User: The target is a DUF1905 domain-containing protein from a Bacteroidota bacterium.

Target sequence: MSQKKFKAKMINAGGGGMFLKVPYDVEKEYGKKNMIPVNVTFDGEPYRGSIVNMGDGPCLIILKAIREKIGKQEGDTVSITVEHDIAPRKVELPTEIKSLLNKNKSEKEYFNSIAFSHQKEYVKWITDAKREETKTARLEKMLMMLKEKKKNPTMK

Starting binder: SLLEVLSEEEIEAIMEAVKEQFKKLGIDMDEKEFKKLFNKQMKKGVKVMIKKGLKGLKKKKKMKFLYKYVMARMLEHLMEEEQKNQ

Predicted structure:
Amino acid sequence: MSQKKFKAKMINAGGGGMFLKVPYDVEKEYGKKNMIPVNVTFDGEPYRGSIVNMGDGPCLIILKAIREKIGKQEGDTVSITVEHDIAPRKVELPTEIKSLLNKNKSEKEYFNSIAFSHQKEYVKWITDAKREETKTARLEKMLMMLKEKKKNPTMK
Amino acid sequence: SLLEVLSEEEIEAIMEAVKEQFKKLGIDMDEKEFKKLFNKQMKKGVKVMIKKGLKGLKKKKKMKFLYKYVMARMLEHLMEEEQKNQ
């Protein structure tokens, strides 16, 4: 649960976004090379996001809203704290979906491997059904879609 | 139009490079949504490049500029969407 503290200069990525270089070995610290979930502060302003590497080393994107809040721009130094965000990003599964997946191990493994946002799309699709008949049909379709490795319920 | 600056082949090469980088990052984006956002950001990137007086750059430098622009803007968009869920 270590917190890293450092200062970094805000740099422009060639006409677009603003970035802060991460000055330590993120793979050694977090066990991943890329898309590392983190809780950060930028001059004390909280931000929950990811460390990314776009080919020039690990960095953090600092969004315009945050830059405006801390009153800083390109070339300015930002004080940064970083903590690994190890809290599980689990979708709350209704009993019906949980039961379906527990009976179908391969589909459960696939469902757990797809992005959190896609998991939420499946759950919302099931829970939006107003009739039990519709919900049952969608559960059957969800299982078929997972067998076909579809990442969300709108894929064909 | 984008074709005033780059050929269709050059635009496709940039799109494939962005797709490859998204794959390395573990970003899974719907193909239609990806193309829509990519085209939007490419159009903006060409306008920025022209405003900066960079239209006369060699092909390799123009493609690098636009790749970096589009890549940064698409990532910024995805992270803004994630912030709405927090």

Expert: Every structure and binding change here is a computed prediction, not a measurement.

User: Would you keep or drop a candidate with histidine in place of Phe65 and arginine in place of Glu76, both in the binder's third helix?

Expert: The starting binder has no reliable placement on the target, so its residues have no known partners. Drop it; predicted binding suffers. The candidate is also unplaced, so contacts can't explain why.

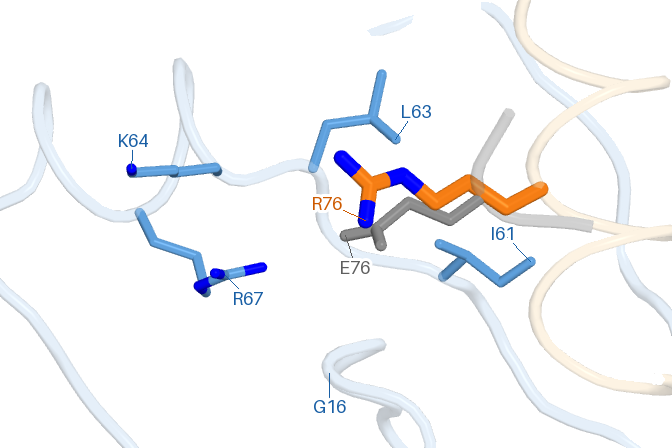
Arginine (orange) in place of Glu76 (gray), with target residues in blue, including Lys64 and Arg67. Each close-up shows one of several predicted models, with close polar atoms joined by dashes; the description keeps to bonds found in a majority of the models.

User: Rank tyrosine in place of first-helix Leu25, plus arginine in place of Phe65, against the current lead, our starting binder.

Expert: They look equivalent in predicted binding. Adding an aromatic ring at one site and trading one for a charge at the other leaves the pose unresolved.

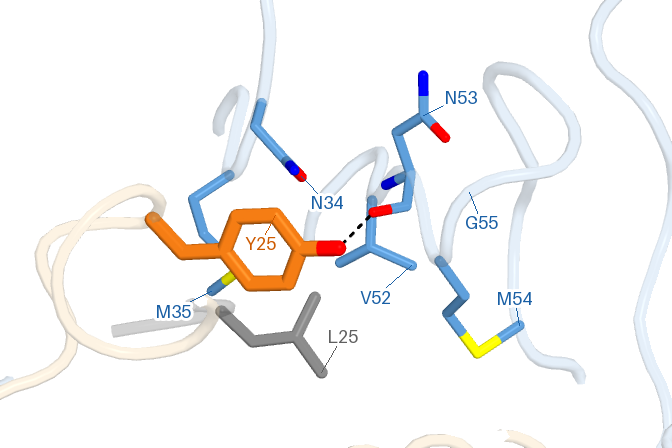
Tyrosine in place of Leu25, with target Asn34, Met35 and Asn53.

User: With proline in place of Glu76 and lysine in place of Glu80, does the binder retain less affinity?

Expert: Yes, it is predicted to retain less, and still lacks a clear pose. Proline may disrupt the third helix, though losing acidic side chains could also matter.

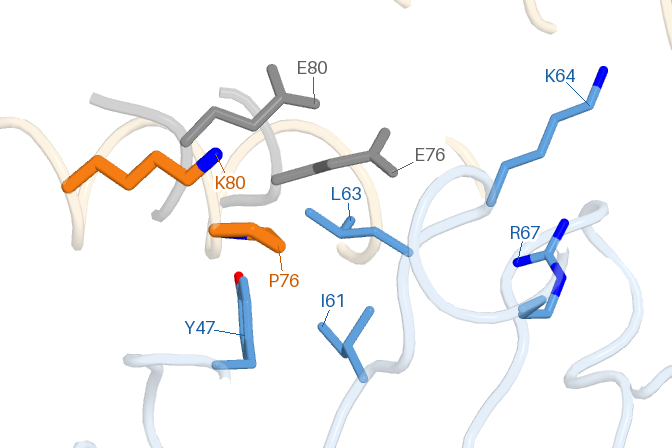
Proline in place of Glu76 and lysine in place of Glu80, with target Leu63 and Arg67.

User: Would arginine in place of loop residue Ile27, with glycine in place of third-helix Arg73, improve our hit?

Expert: No, it's a lateral change in predicted binding. Arg27 grazes the target's Met35 and Gly73 finds no consistent partner, apparently too little to help.

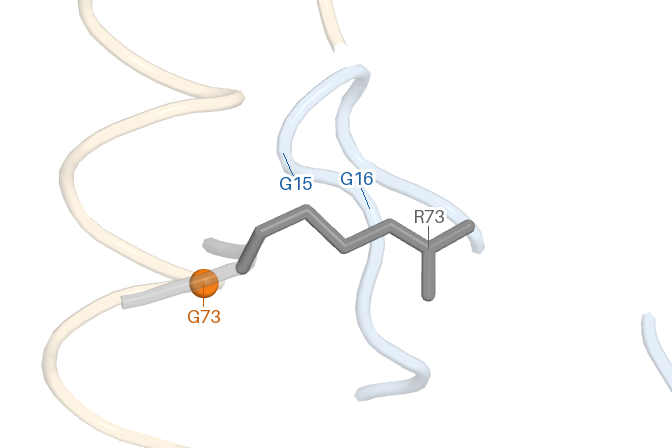
Glycine in place of Arg73, with target Gly15 and Gly16.

User: Can I order aspartate in place of Gln83 and lysine in place of Gln86, at the binder's tail, without losing binding?

Expert: No, binding is expected to drop. Neutral amides become charges, but no trustworthy pose shows why that hurts.

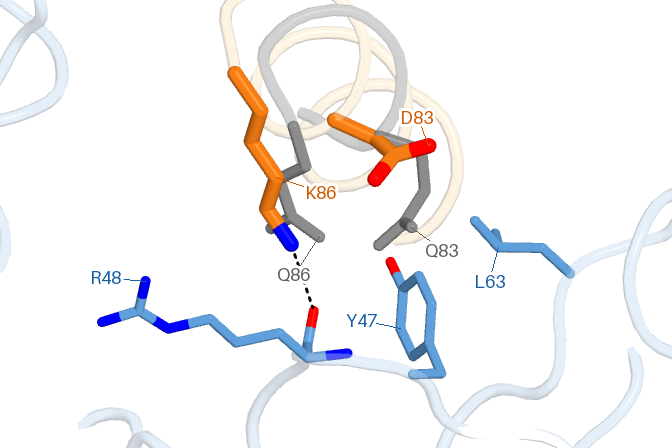
Aspartate in place of Gln83 and lysine in place of Gln86, with target Tyr47 and Arg48.

User: What do leucine in place of Phe65 and lysine in place of Glu82 do to affinity?

Expert: They reduce it, by prediction. This shrinks a hydrophobic side chain and reverses a charge on the third helix, with no settled interface to explain the loss.

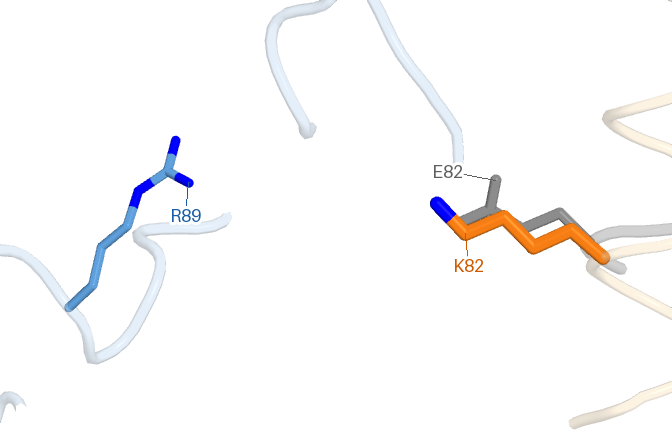
Lysine in place of Glu82, with target Arg89.

User: Keep or drop asparagine in place of both Lys68 and Glu80?

Expert: Drop it; modelled binding suffers, and the placement stays uncertain. Asparagine suits helices less well than either original residue, which might contribute.

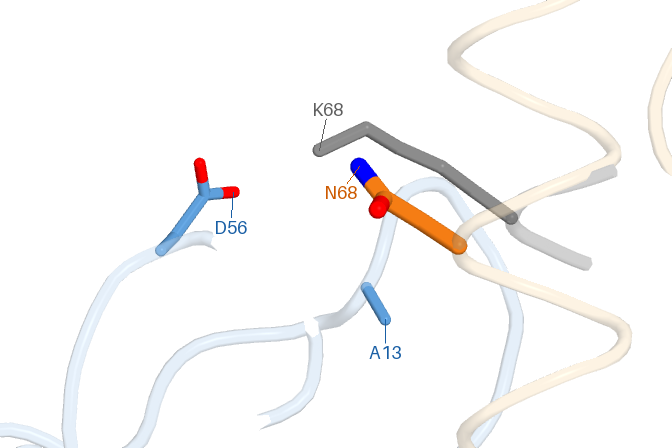
Asparagine in place of Lys68, with target Ala13 and Asp56.

User: Which binds more strongly, the current lead or a candidate with lysine in place of loop residue Asp28 and aspartate in place of Glu82?

Expert: Neither; the predictions are about level. Reversing one charge and shortening an acidic side chain yields no definite pose.

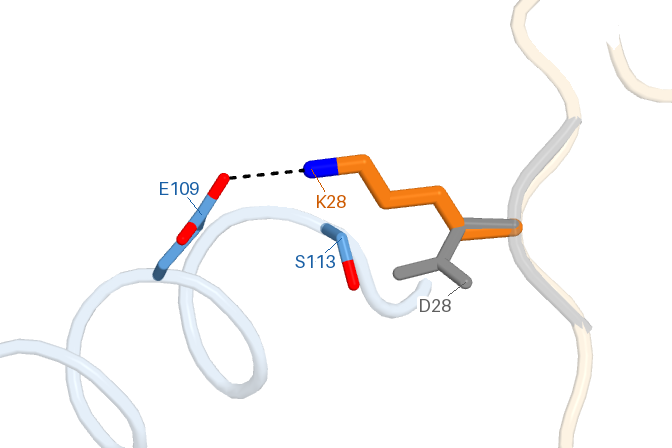
Lysine in place of Asp28, with target Glu109 and Ser113 and the old binder overlaid on the new pose.

User: Is less affinity retained with arginine in place of Leu25 and valine in place of Arg73?

Expert: Yes, less is predicted. The first helix gains a charge and the third loses one, but without a dependable pose the cause is unclear.

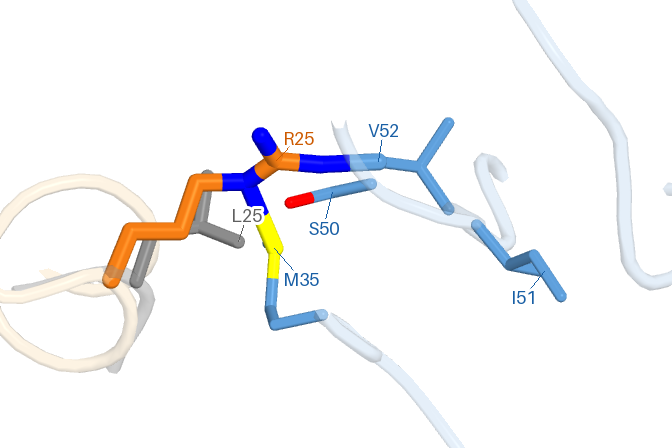
Arginine in place of Leu25, with target Met35 and Val52 and the old binder overlaid on the new pose.

User: Would switching to glutamine in place of Glu76 and lysine in place of Gln83 be an improvement?

Expert: No, it's a predicted setback, again without a clear pose. Every candidate replacing Glu76 has fared worse, hinting that its negative charge matters, though each carries a second substitution.

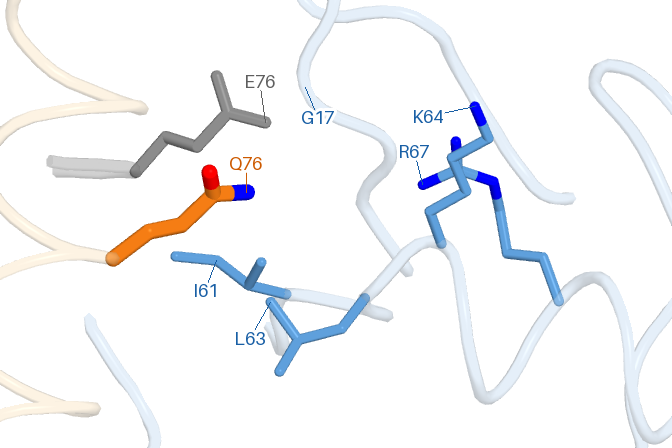
Glutamine in place of Glu76, with target Lys64 and Arg67.

User: Can I order tyrosine in place of Leu25 with valine in place of third-helix Ala72 without worrying about binding?

Expert: Neither old residue has an established contact. Yes, predicted binding improves greatly, making this the current lead.

The binder now has a defined pose. Its Tyr25 rests against the target's Asn34 and Met35 and hydrogen-bonds to the backbone of Asn53. Its Val72 nestles against the target's Ala13, Gly17 and Met54, plausibly filling nonpolar space that alanine cannot. Tyr25 brought no gain alongside Arg65, so either Val72 is important or Arg65 masked a benefit.

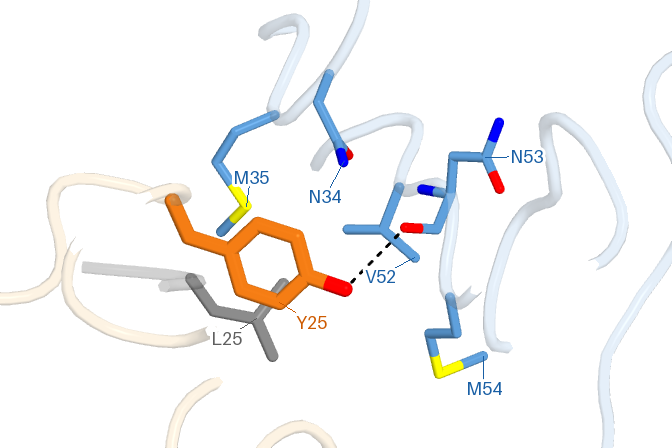
Tyrosine in place of Leu25, with target Asn34, Met35 and Asn53.

User: On that lead, what do leucine in place of Glu80 and serine in place of Asn85 do to affinity?

Expert: Glu80 lies against the target's Leu63, while Asn85 meets the target's Lys120 and hydrogen-bonds to it through backbone. The substitutions reduce predicted affinity. Leu80 and Ser85 only brush those partners and the hydrogen bond disappears, suggesting that the shorter side chains fit less closely.

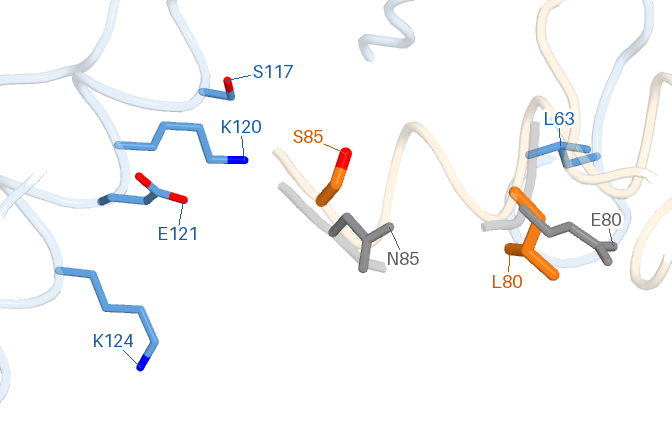
Serine in place of Asn85 and leucine in place of Glu80, with target Lys120 and Leu63.

User: Would you keep isoleucine in place of both Arg73 and Leu75?

Expert: Arg73 skims the target's Gly15, Gly16 and Gly17 loop, and Leu75 sits against its Met54 and Ile61. Drop it; predicted binding suffers badly, and the defined pose is lost. Isoleucine branches close to the backbone, which may crowd the loop or spoil the hydrophobic fit.

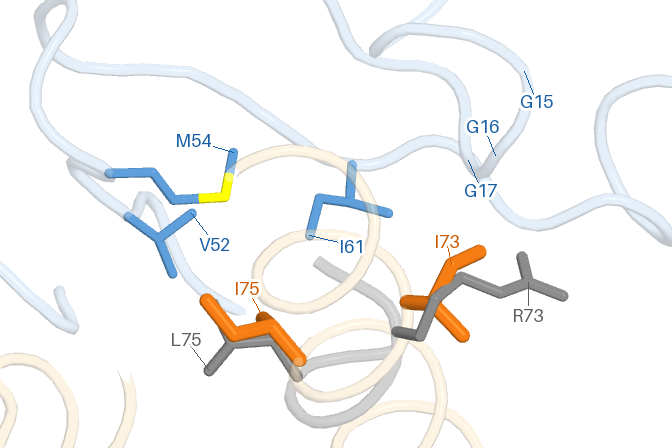
Isoleucine in place of Leu75 and Arg73, with target Met54, Ile61 and Gly15 to Gly17.

User: Rank tyrosine in place of Arg73, plus histidine in place of Gln86, against the current lead.

Expert: Arg73 lightly touches that glycine loop, and Gln86 the target's Lys120. The lead is predicted to bind far more strongly, and the candidate has no reliable pose. Valine, isoleucine and tyrosine at 73 all accompany losses, whereas glycine, in the starting binder, did not. The loop may tolerate rigid bulk poorly, though no candidate isolates this position.

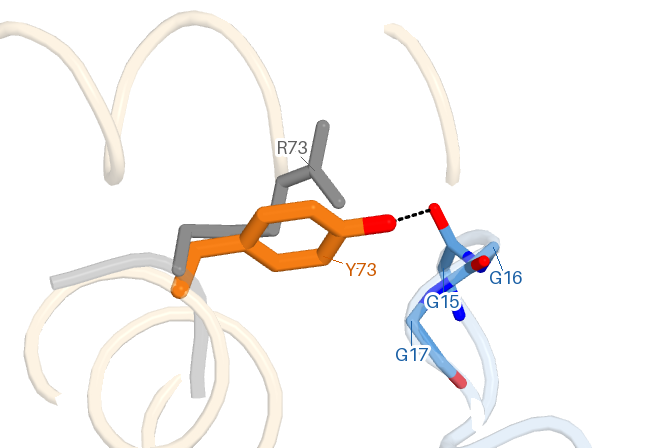
Tyrosine in place of Arg73, with target Gly15, Gly16 and Gly17.

User: Does leucine in place of both Gln21 and Ile27 leave less affinity?

Expert: First-helix Gln21 grazes the target's Asn34 and Asn53, and Ile27 leans on its Met35. Yes, the candidate is predicted to retain less. Leu27 still meets Met35, but Leu21 only brushes Asn53. Binder Asp28 and Met71 gain contacts with target His118 and Met54, respectively, without rescuing it. Leucine's side chain cannot hydrogen-bond, so it may be a poor neighbor for asparagines.

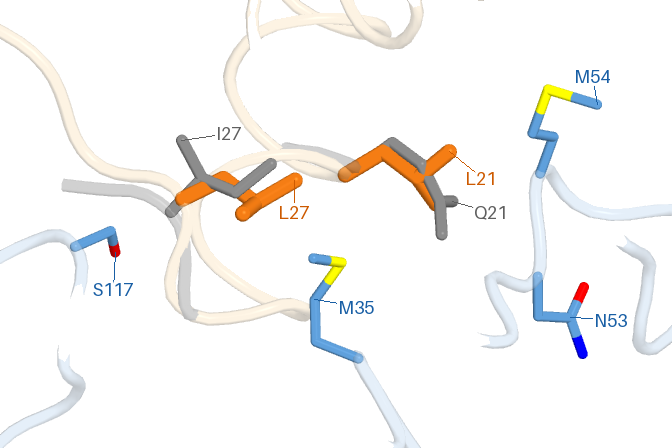
Leucine in place of Gln21 and Ile27, with target Met35 and Asn53 and the old binder overlaid on the new pose.

User: Would tyrosine in place of Gln21 and isoleucine in place of Tyr69 improve our hit?

Expert: Gln21 has those light asparagine contacts, and third-helix Tyr69 lies on the target's Gly15. Yes, it's a predicted improvement and becomes the current lead.

The pose shifts. Tyr21 hydrogen-bonds to the target's Asn34 and Asn53 backbone, while Tyr25 trades its bond to Asn53 for one to Asn34. Ile69 covers target Gly14 and Gly15, and binder Lys68 and Met71 reach target Phe19 and Met54, respectively. Tyrosine probably offers more reach than glutamine and a polar tip that leucine lacks, but Ile69 may contribute too.

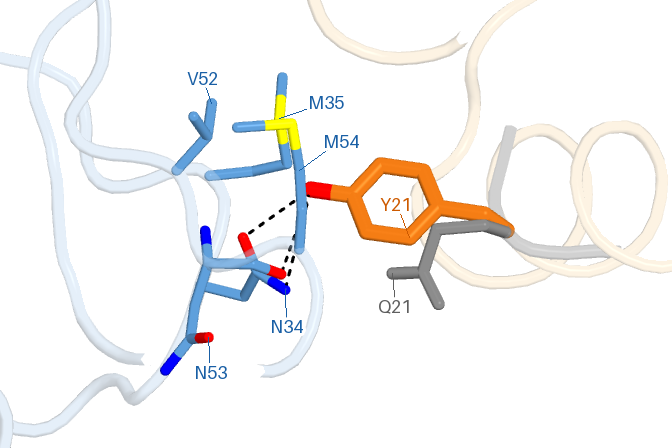
Tyrosine in place of Gln21, with target Asn34 and Asn53 and the old binder overlaid on the new pose.

User: Can I order valine in place of Gly45 and alanine in place of Ile69 without losing binding?

Expert: Second-helix Gly45 has no regular partner, and Ile69 contacts the target's Gly14 and Gly15. Yes, binding is expected to improve, so this becomes the current lead.

Val45 brushes Gly15, and Ala69 stays against Gly14. Binder Val48, Phe65 and Tyr21 gain contacts with target Gly15, Gly14 and Met54, respectively, although Tyr25 loses its hydrogen bond to Asn34 and Leu75 leaves target Val52. The smaller alanine may let the glycine loop settle closer, or valine may firm up the second helix.

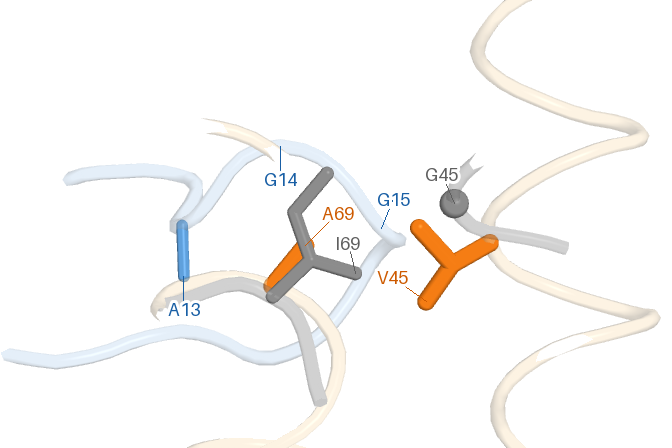
Alanine in place of Ile69 and valine in place of Gly45, with target Ala13, Gly14 and Gly15.

User: Which design is best overall, and what does this target want?

Expert: That lead is best, carrying Tyr21, Tyr25, Val45, Ala69 and Val72. Its interface is confidently modelled, and its predicted binding is far better than the start's.

Final binder: SLLEVLSEEEIEAIMEAVKEYFKKYGIDMDEKEFKKLFNKQMKKVVKVMIKKGLKGLKKKKKMKFLYKAVMVRMLEHLMEEEQKNQ

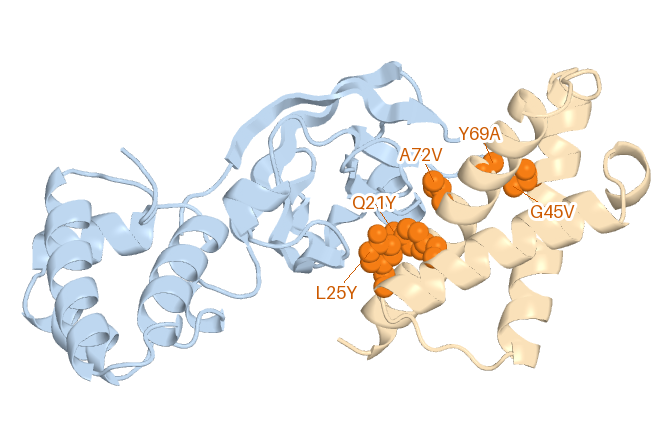
The whole final complex, with the target pale blue, the binder pale orange and side chains that differ from the start as orange spheres.

The predictions favor a nonpolar face on the binder's third helix, with Met71, Val72, Leu75 and Met79 covering the target's Met54 and Ile61 patch. Beside it, they favor tyrosines at binder positions 21 and 25, whose rings join Ile27 around target Met35, with Tyr21 hydrogen-bonding to Asn34 and the Asn53 backbone.

The target's glycine loop appears to suit a small residue at binder position 69, supported by Val48 and Phe65, with flexible Arg73 hydrogen-bonding to the Gly15 backbone.

Polar residues complete the modelled interface. Binder Lys68 forms a salt bridge with target Asp56, and Glu76 with Arg67. Binder Glu80 rests on target Leu63, and Gln83 hydrogen-bonds to the Arg48 backbone.

The predictions disfavor replacing those polar residues, putting branched or aromatic side chains at 73, or using leucine at 21. Every substitution came paired with another, so these preferences remain inferences.